Our starting design is a 69-residue minibinder that sits against a bacterial DUF4258 domain-containing protein, meeting it mainly through its third helix and two loops.

The target sequence is MKHTHYFETDVLHRRPEIKLEWLEEAILYPDKKAVQENGRIRFWKWIDEAQKYLRVITLEDGETIHNAFFDRGFKR

The binder starts as QMTIKELVKKAQANGGVPSSKILQEFVEAIKAESGKTFTRVQVLDAWDHGGPNEEEAEKALREFIKANQ

Predicted complex (target, then binder):
């Protein structure tokens, strides 16, 4: 699983509760997916274990993870 | 002219995804507050370092503004 330096050095330390398998699920089987104006891609996935939507942001390749957090404002 | 803080609240209230219009409002608010000119894409790049709450989202923008000329 590919990720940016920012994700590795900052995001993972700030949010240790996010499991790597949830990131893979959001990218492979998203509930919603959107391309951003800067070319990055957002993915949303409901995580039953957490009872929350996980937002994952990748670079334009749809594979390199840049940011992730539980998204309280997302509505299907 | 909306403030950066007000625009963060507006963007977060709409699912945390700023529209092109809201991004342009950010560009204008940043110019008014800091004198610095950025593109919508640069502002969105900074927004992508944010988080689930207003404080983390605003911090990401503030750090970007401080670090960029």

The binder's third helix lies along target residues Gln36 to Arg40 and reaches target Tyr6 and His66. The loop after it meets target Asn67 and Phe69, while an earlier loop rests on target Arg42, Trp44 and Arg55. Every structure and every effect on binding here is computed, not measured. We compare each variant with the reference, meaning the best design so far, and edits always name binder positions.

We begin with V41F, in the third helix, where the valine rests against target Asn38. The edit is predicted to weaken binding greatly. The phenylalanine lies against target Glu37 instead, and binder Asp45 loses its hydrogen bond to Asn38, which suggests that the ring fits this target loop poorly.

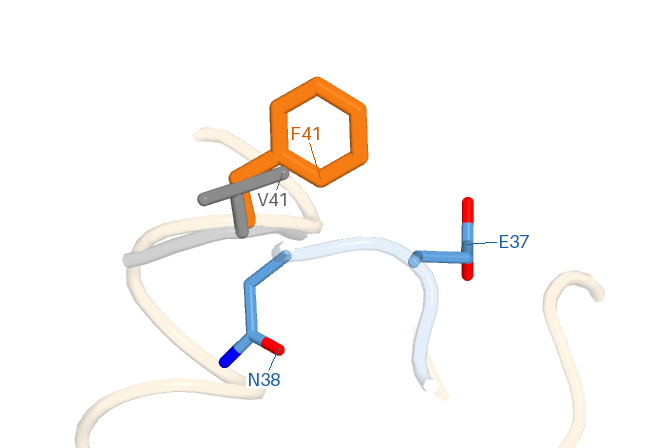
V41F beside target Glu37 and Asn38, with the old side chain gray, the new one orange and target residues blue. The close-ups each come from a single predicted structure, whose polar contacts are dashed; only those that persist from model to model count as bonds in the text.

P52S changes a loop proline that leans on target Phe69. This is predicted to improve binding, and the variant becomes the reference. The serine keeps that contact and adds a hydrogen bond to the backbone of target Phe70. The new bond may outweigh the loss of the salt bridge between binder Asp45 and target Arg40.

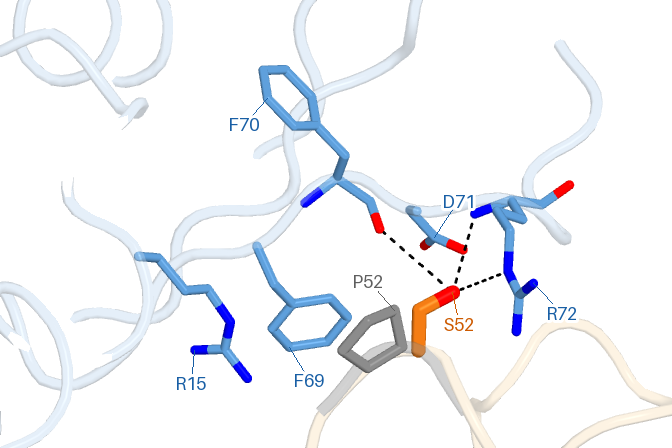
P52S with target Arg15, Phe69 and Phe70.

In the fourth helix, E56L replaces a glutamate that forms salt bridges with target Arg14 and Arg15. The calculation strongly disfavors it and cannot place the binder reliably. Leucine offers two arginines no countercharge, which is the likely trouble.

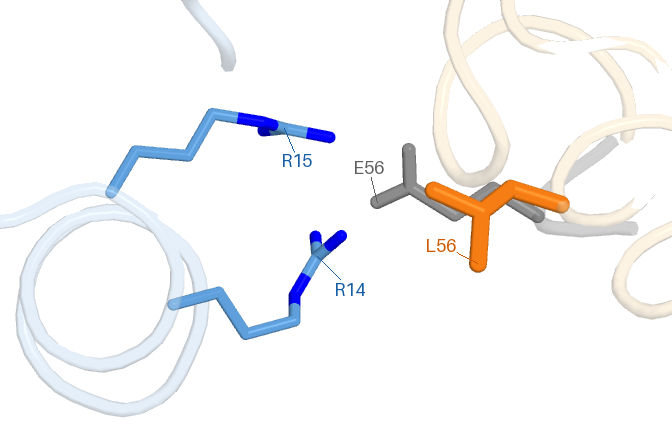
E56L with target Arg14 and Arg15.

D48A takes us back to the third helix. The aspartate hydrogen-bonds to target Gln36 and Asn38, packs against target Arg40 and Ile57, and pairs its charge with that arginine, while its backbone bonds to target Asn67. Alanine is predicted to be very damaging. The pose becomes uncertain, probably because a methyl group can make none of the carboxylate's polar links.

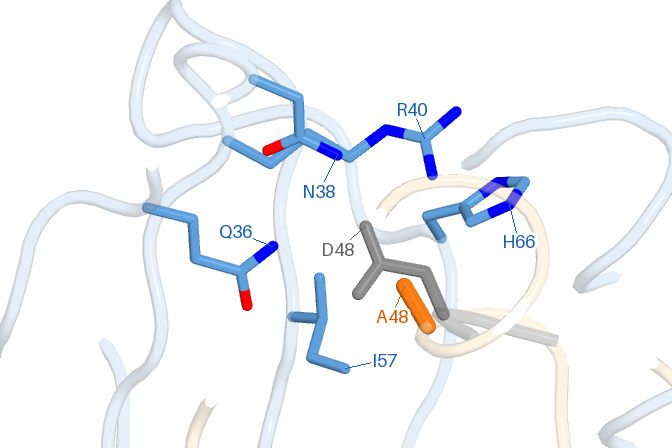
D48A laid onto the earlier design's pose, with target Gln36, Asn38, Arg40 and Ile57.

Next door, H49E replaces a histidine that touches target Tyr6 and His66, with a backbone hydrogen bond to the first and another hydrogen bond to the second. This is predicted to impair binding severely. The glutamate keeps all those contacts, so they don't explain the result. Perhaps a negative charge is costly to bury here.

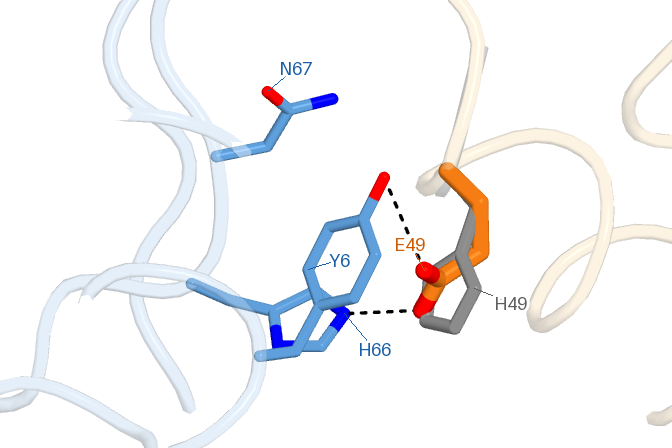
H49E with target Tyr6, His66 and Asn67.

G50Y puts a ring on the loop glycine whose backbone bonds to target Asn67. The edit is predicted to be very harmful, and no dependable pose emerges. The loop may need glycine's small size or its unusual backbone angles.

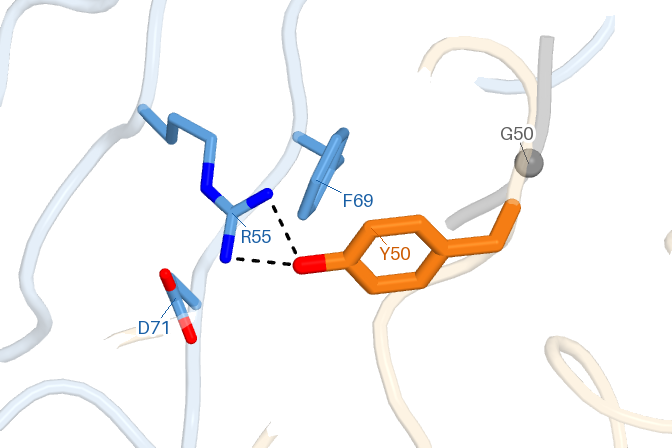
G50Y with target Arg55, Phe69 and Asp71.

What about G51L, at a glycine that only grazes target Arg15 and Phe69? It is heavily disfavored by the calculation, and the binder's placement is unclear. With so little contact to lose, the cost probably comes from crowding or a distorted loop.

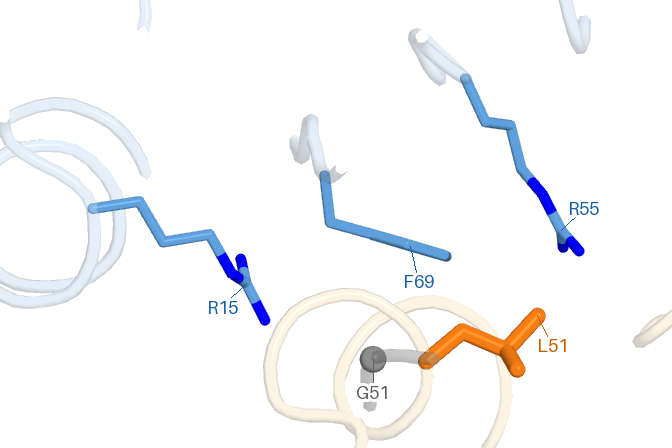
G51L laid onto the earlier design's pose, with target Arg15, Arg55 and Phe69.

R40H+V41L+S52N changes three binder residues together. Arg40 lies against target Glu37 in a salt bridge, Val41 touches target Asn38, and Ser52 contacts target Phe69 and Phe70. The combination is predicted to weaken binding sharply and yields no trustworthy pose. A mostly neutral histidine may lose the salt bridge, but we can't single out one edit.

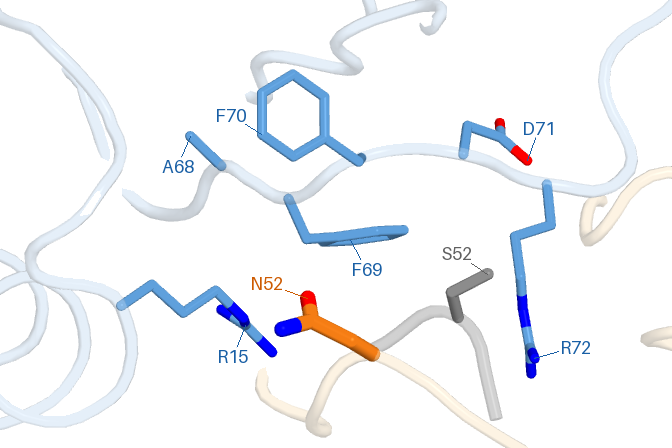
S52N laid onto the earlier design's pose, with target Arg15, Phe69 and Phe70.

G15Q+V17I+S52P edits both binder loops. Gly15 makes a backbone hydrogen bond to target Arg55, Val17 sits on target Arg42 and Trp44, and Ser52 touches target Phe69 and bonds to Phe70. The set is predicted to strengthen binding and becomes the reference. Gln15 keeps the backbone bond and reaches target Gly73, Ile17 keeps the valine's partners, and the restored proline gives up the Phe70 bond. Packing is also lost between binder Arg40 and target Glu37, and between binder Asp48 and target Ile57. A fuller fit of the earlier loop may explain the gain, though neither edit there is tested alone.

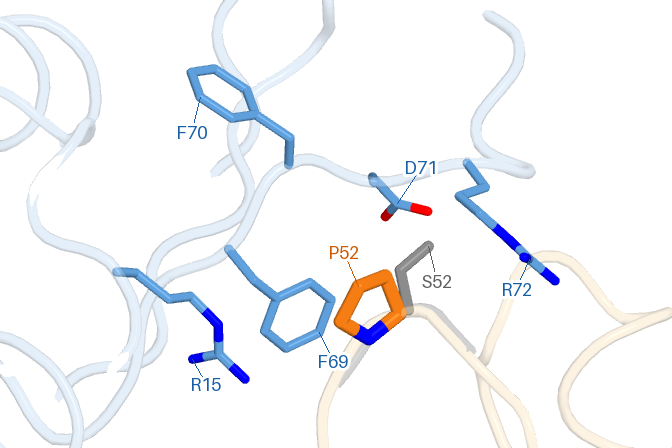
S52P with target Arg15, Phe69 and Phe70.

D48N swaps acid for amide at the aspartate that links target Gln36, Asn38 and Arg40. It is predicted to be highly damaging, with the pose left unresolved. Asparagine has nearly the same shape and can still hydrogen-bond, so the missing charge is the likely cause.

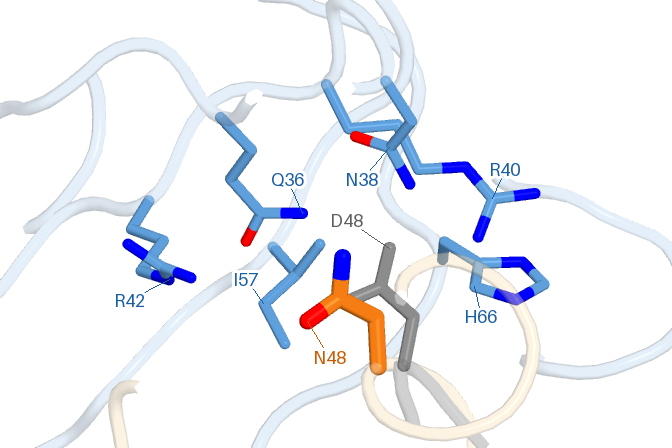
D48N laid onto the earlier design's pose, with target Gln36, Asn38, Arg40 and Arg42.

L44Q+G50L+P52M replaces the third-helix leucine lying across target Gln36, Glu37 and Asn38, the glycine bonded to target Asn67, and the proline on target Phe69. The calculation strongly disfavors this variant and gives no reliable placement. Losing the glycine might be enough, given G50Y, but the effects can't be separated.

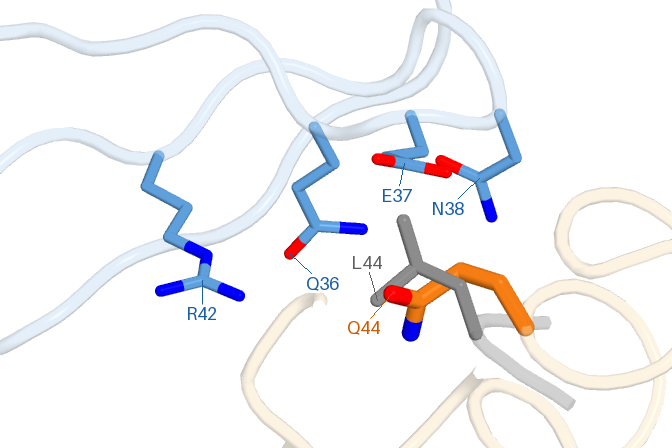
L44Q with target Gln36, Glu37, Asn38 and Arg42.

I17F enlarges the loop residue that rests on target Arg42 and Trp44. This is predicted to impair binding. The ring keeps Arg42 but trades Trp44 for target Gln36. Binder Gln15 leaves target Gly73 and bonds to the backbone of Lys75, while the third helix regains some contacts. Those gains apparently don't make up for leaving the tryptophan, which a smaller, branched side chain seems to fit better.

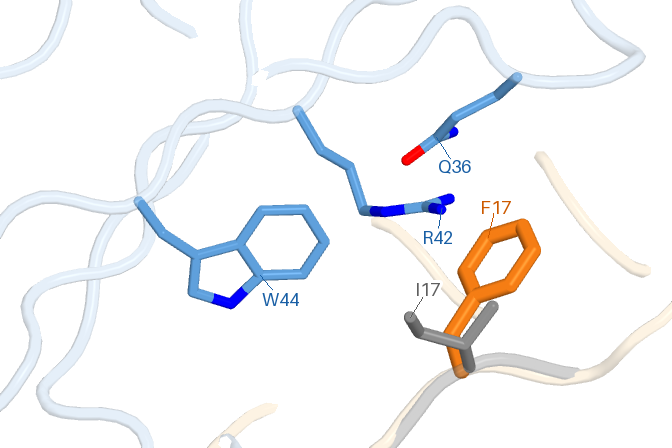
I17F with target Gln36, Arg42 and Trp44.

L44V+D45G+G51S alters the leucine spanning target Gln36 to Asn38, the aspartate hydrogen-bonded to target Asn38, and the glycine that skims target Arg15 and Phe69. Together they are predicted to be very harmful, and the binding geometry is uncertain. Shorter reach, a less stable helix and a strained loop could each contribute.

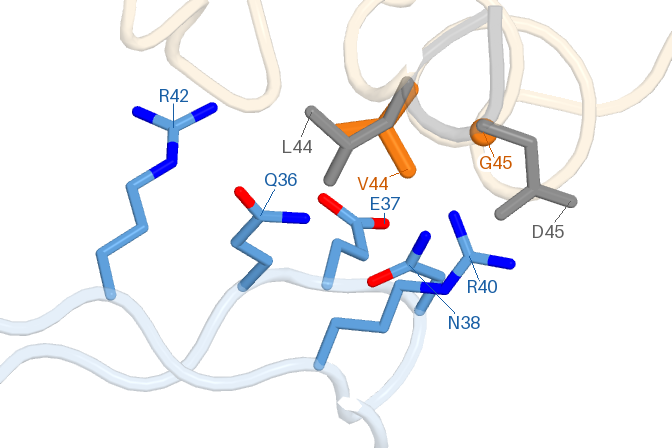
L44V+D45G with target Gln36, Glu37, Asn38 and Arg40.

R40K changes the binder arginine that pairs with target Glu37. It is predicted to be tolerated, with about the same binding, and the reference keeps its arginine. Lysine forms the same salt bridge, suggesting that either positive group will serve.

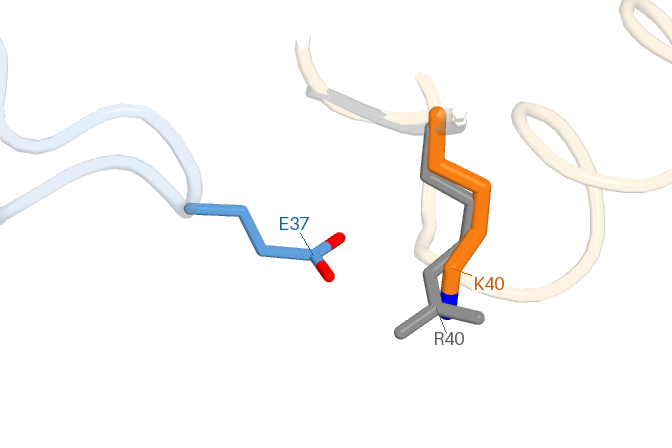
R40K with target Glu37.

D48Q puts a longer, neutral side chain in place of the aspartate held by target Gln36, Asn38 and Arg40. Binding is predicted to weaken greatly, and no clear pose results. All three replacements remove the charge, which supports the inference that target Arg40 needs an acidic partner here.

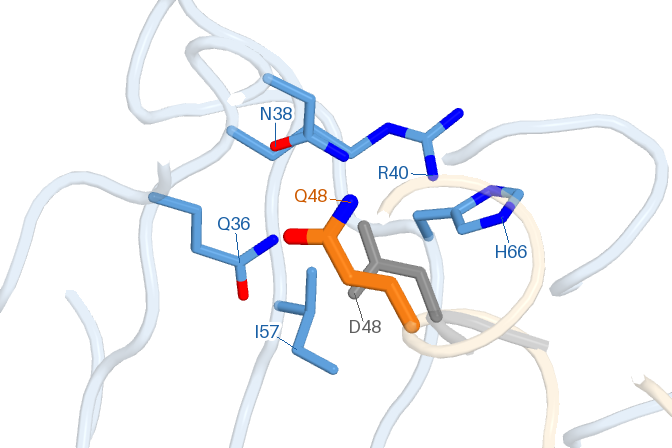
D48Q laid onto the earlier design's pose, with target Gln36, Asn38, Arg40 and Ile57.

H49G removes the side chain that lies against target Tyr6 and His66 and hydrogen-bonds to the latter. The edit is predicted to be helpful, and we carry it forward. Glycine keeps only the backbone bond to Tyr6. Meanwhile binder Asp45 engages target Arg40 through packing, a backbone hydrogen bond and a salt bridge, although binder Leu44 and Asp48 lose packing against target Gln36 and Arg40, respectively. Glycine may let the end of the helix settle differently, a freedom that neither histidine nor glutamate offers.

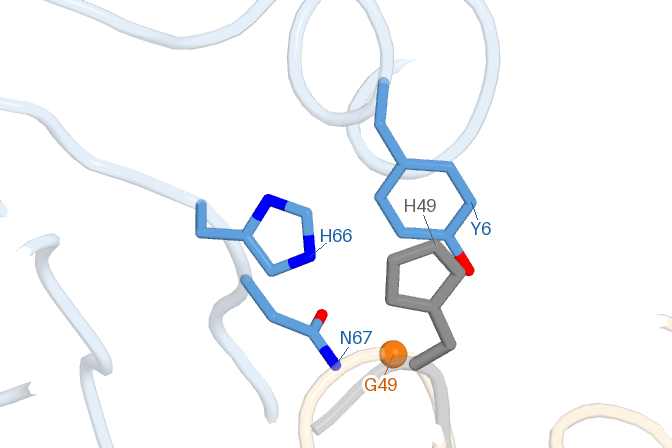
H49G with target Tyr6, His66 and Asn67.

That variant, G15Q+V17I+H49G relative to the start, is the best overall. It is predicted to bind far better than the starting design, and its interface is modelled with confidence.

Its sequence is QMTIKELVKKAQANQGIPSSKILQEFVEAIKAESGKTFTRVQVLDAWDGGGPNEEEAEKALREFIKANQ

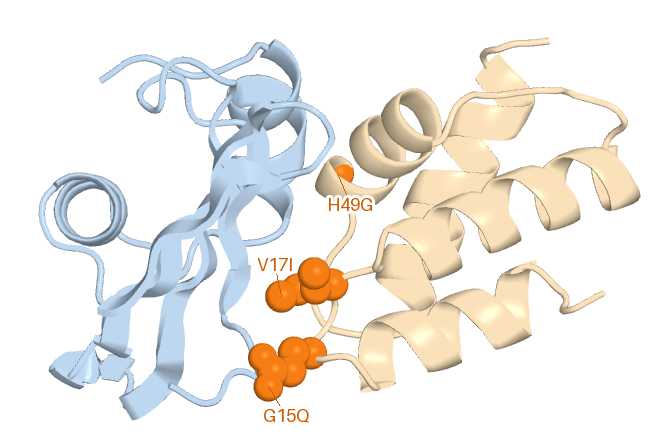
The final complex, with the target pale blue, the binder pale orange and the side chains that differ from the start as orange spheres.

So what does this target want? The predictions favor acids facing its arginines, above all binder Asp48 at target Arg40, joined by Asp45, and binder Glu56 at target Arg14 and Arg15. Opposite target Glu37, they accept arginine or lysine at binder position 40.

For packing, they favor moderate, branched side chains: isoleucine or valine at binder position 17 against target Trp44, and valine at 41 against target Asn38. The best design also has binder Gln15 and Leu44, though neither position is edited alone. At 52, both proline and serine reach target Phe69, and serine is favored in the only direct comparison.

Where the third helix turns into a loop, the predictions favor glycines at binder positions 49 to 51, with the backbone bonding to target Tyr6, Arg15 and Asn67. They argue against neutralizing binder position 48 or 56, putting glutamate at 49, adding bulk at 50 or 51, and placing phenylalanine at 17 or 41.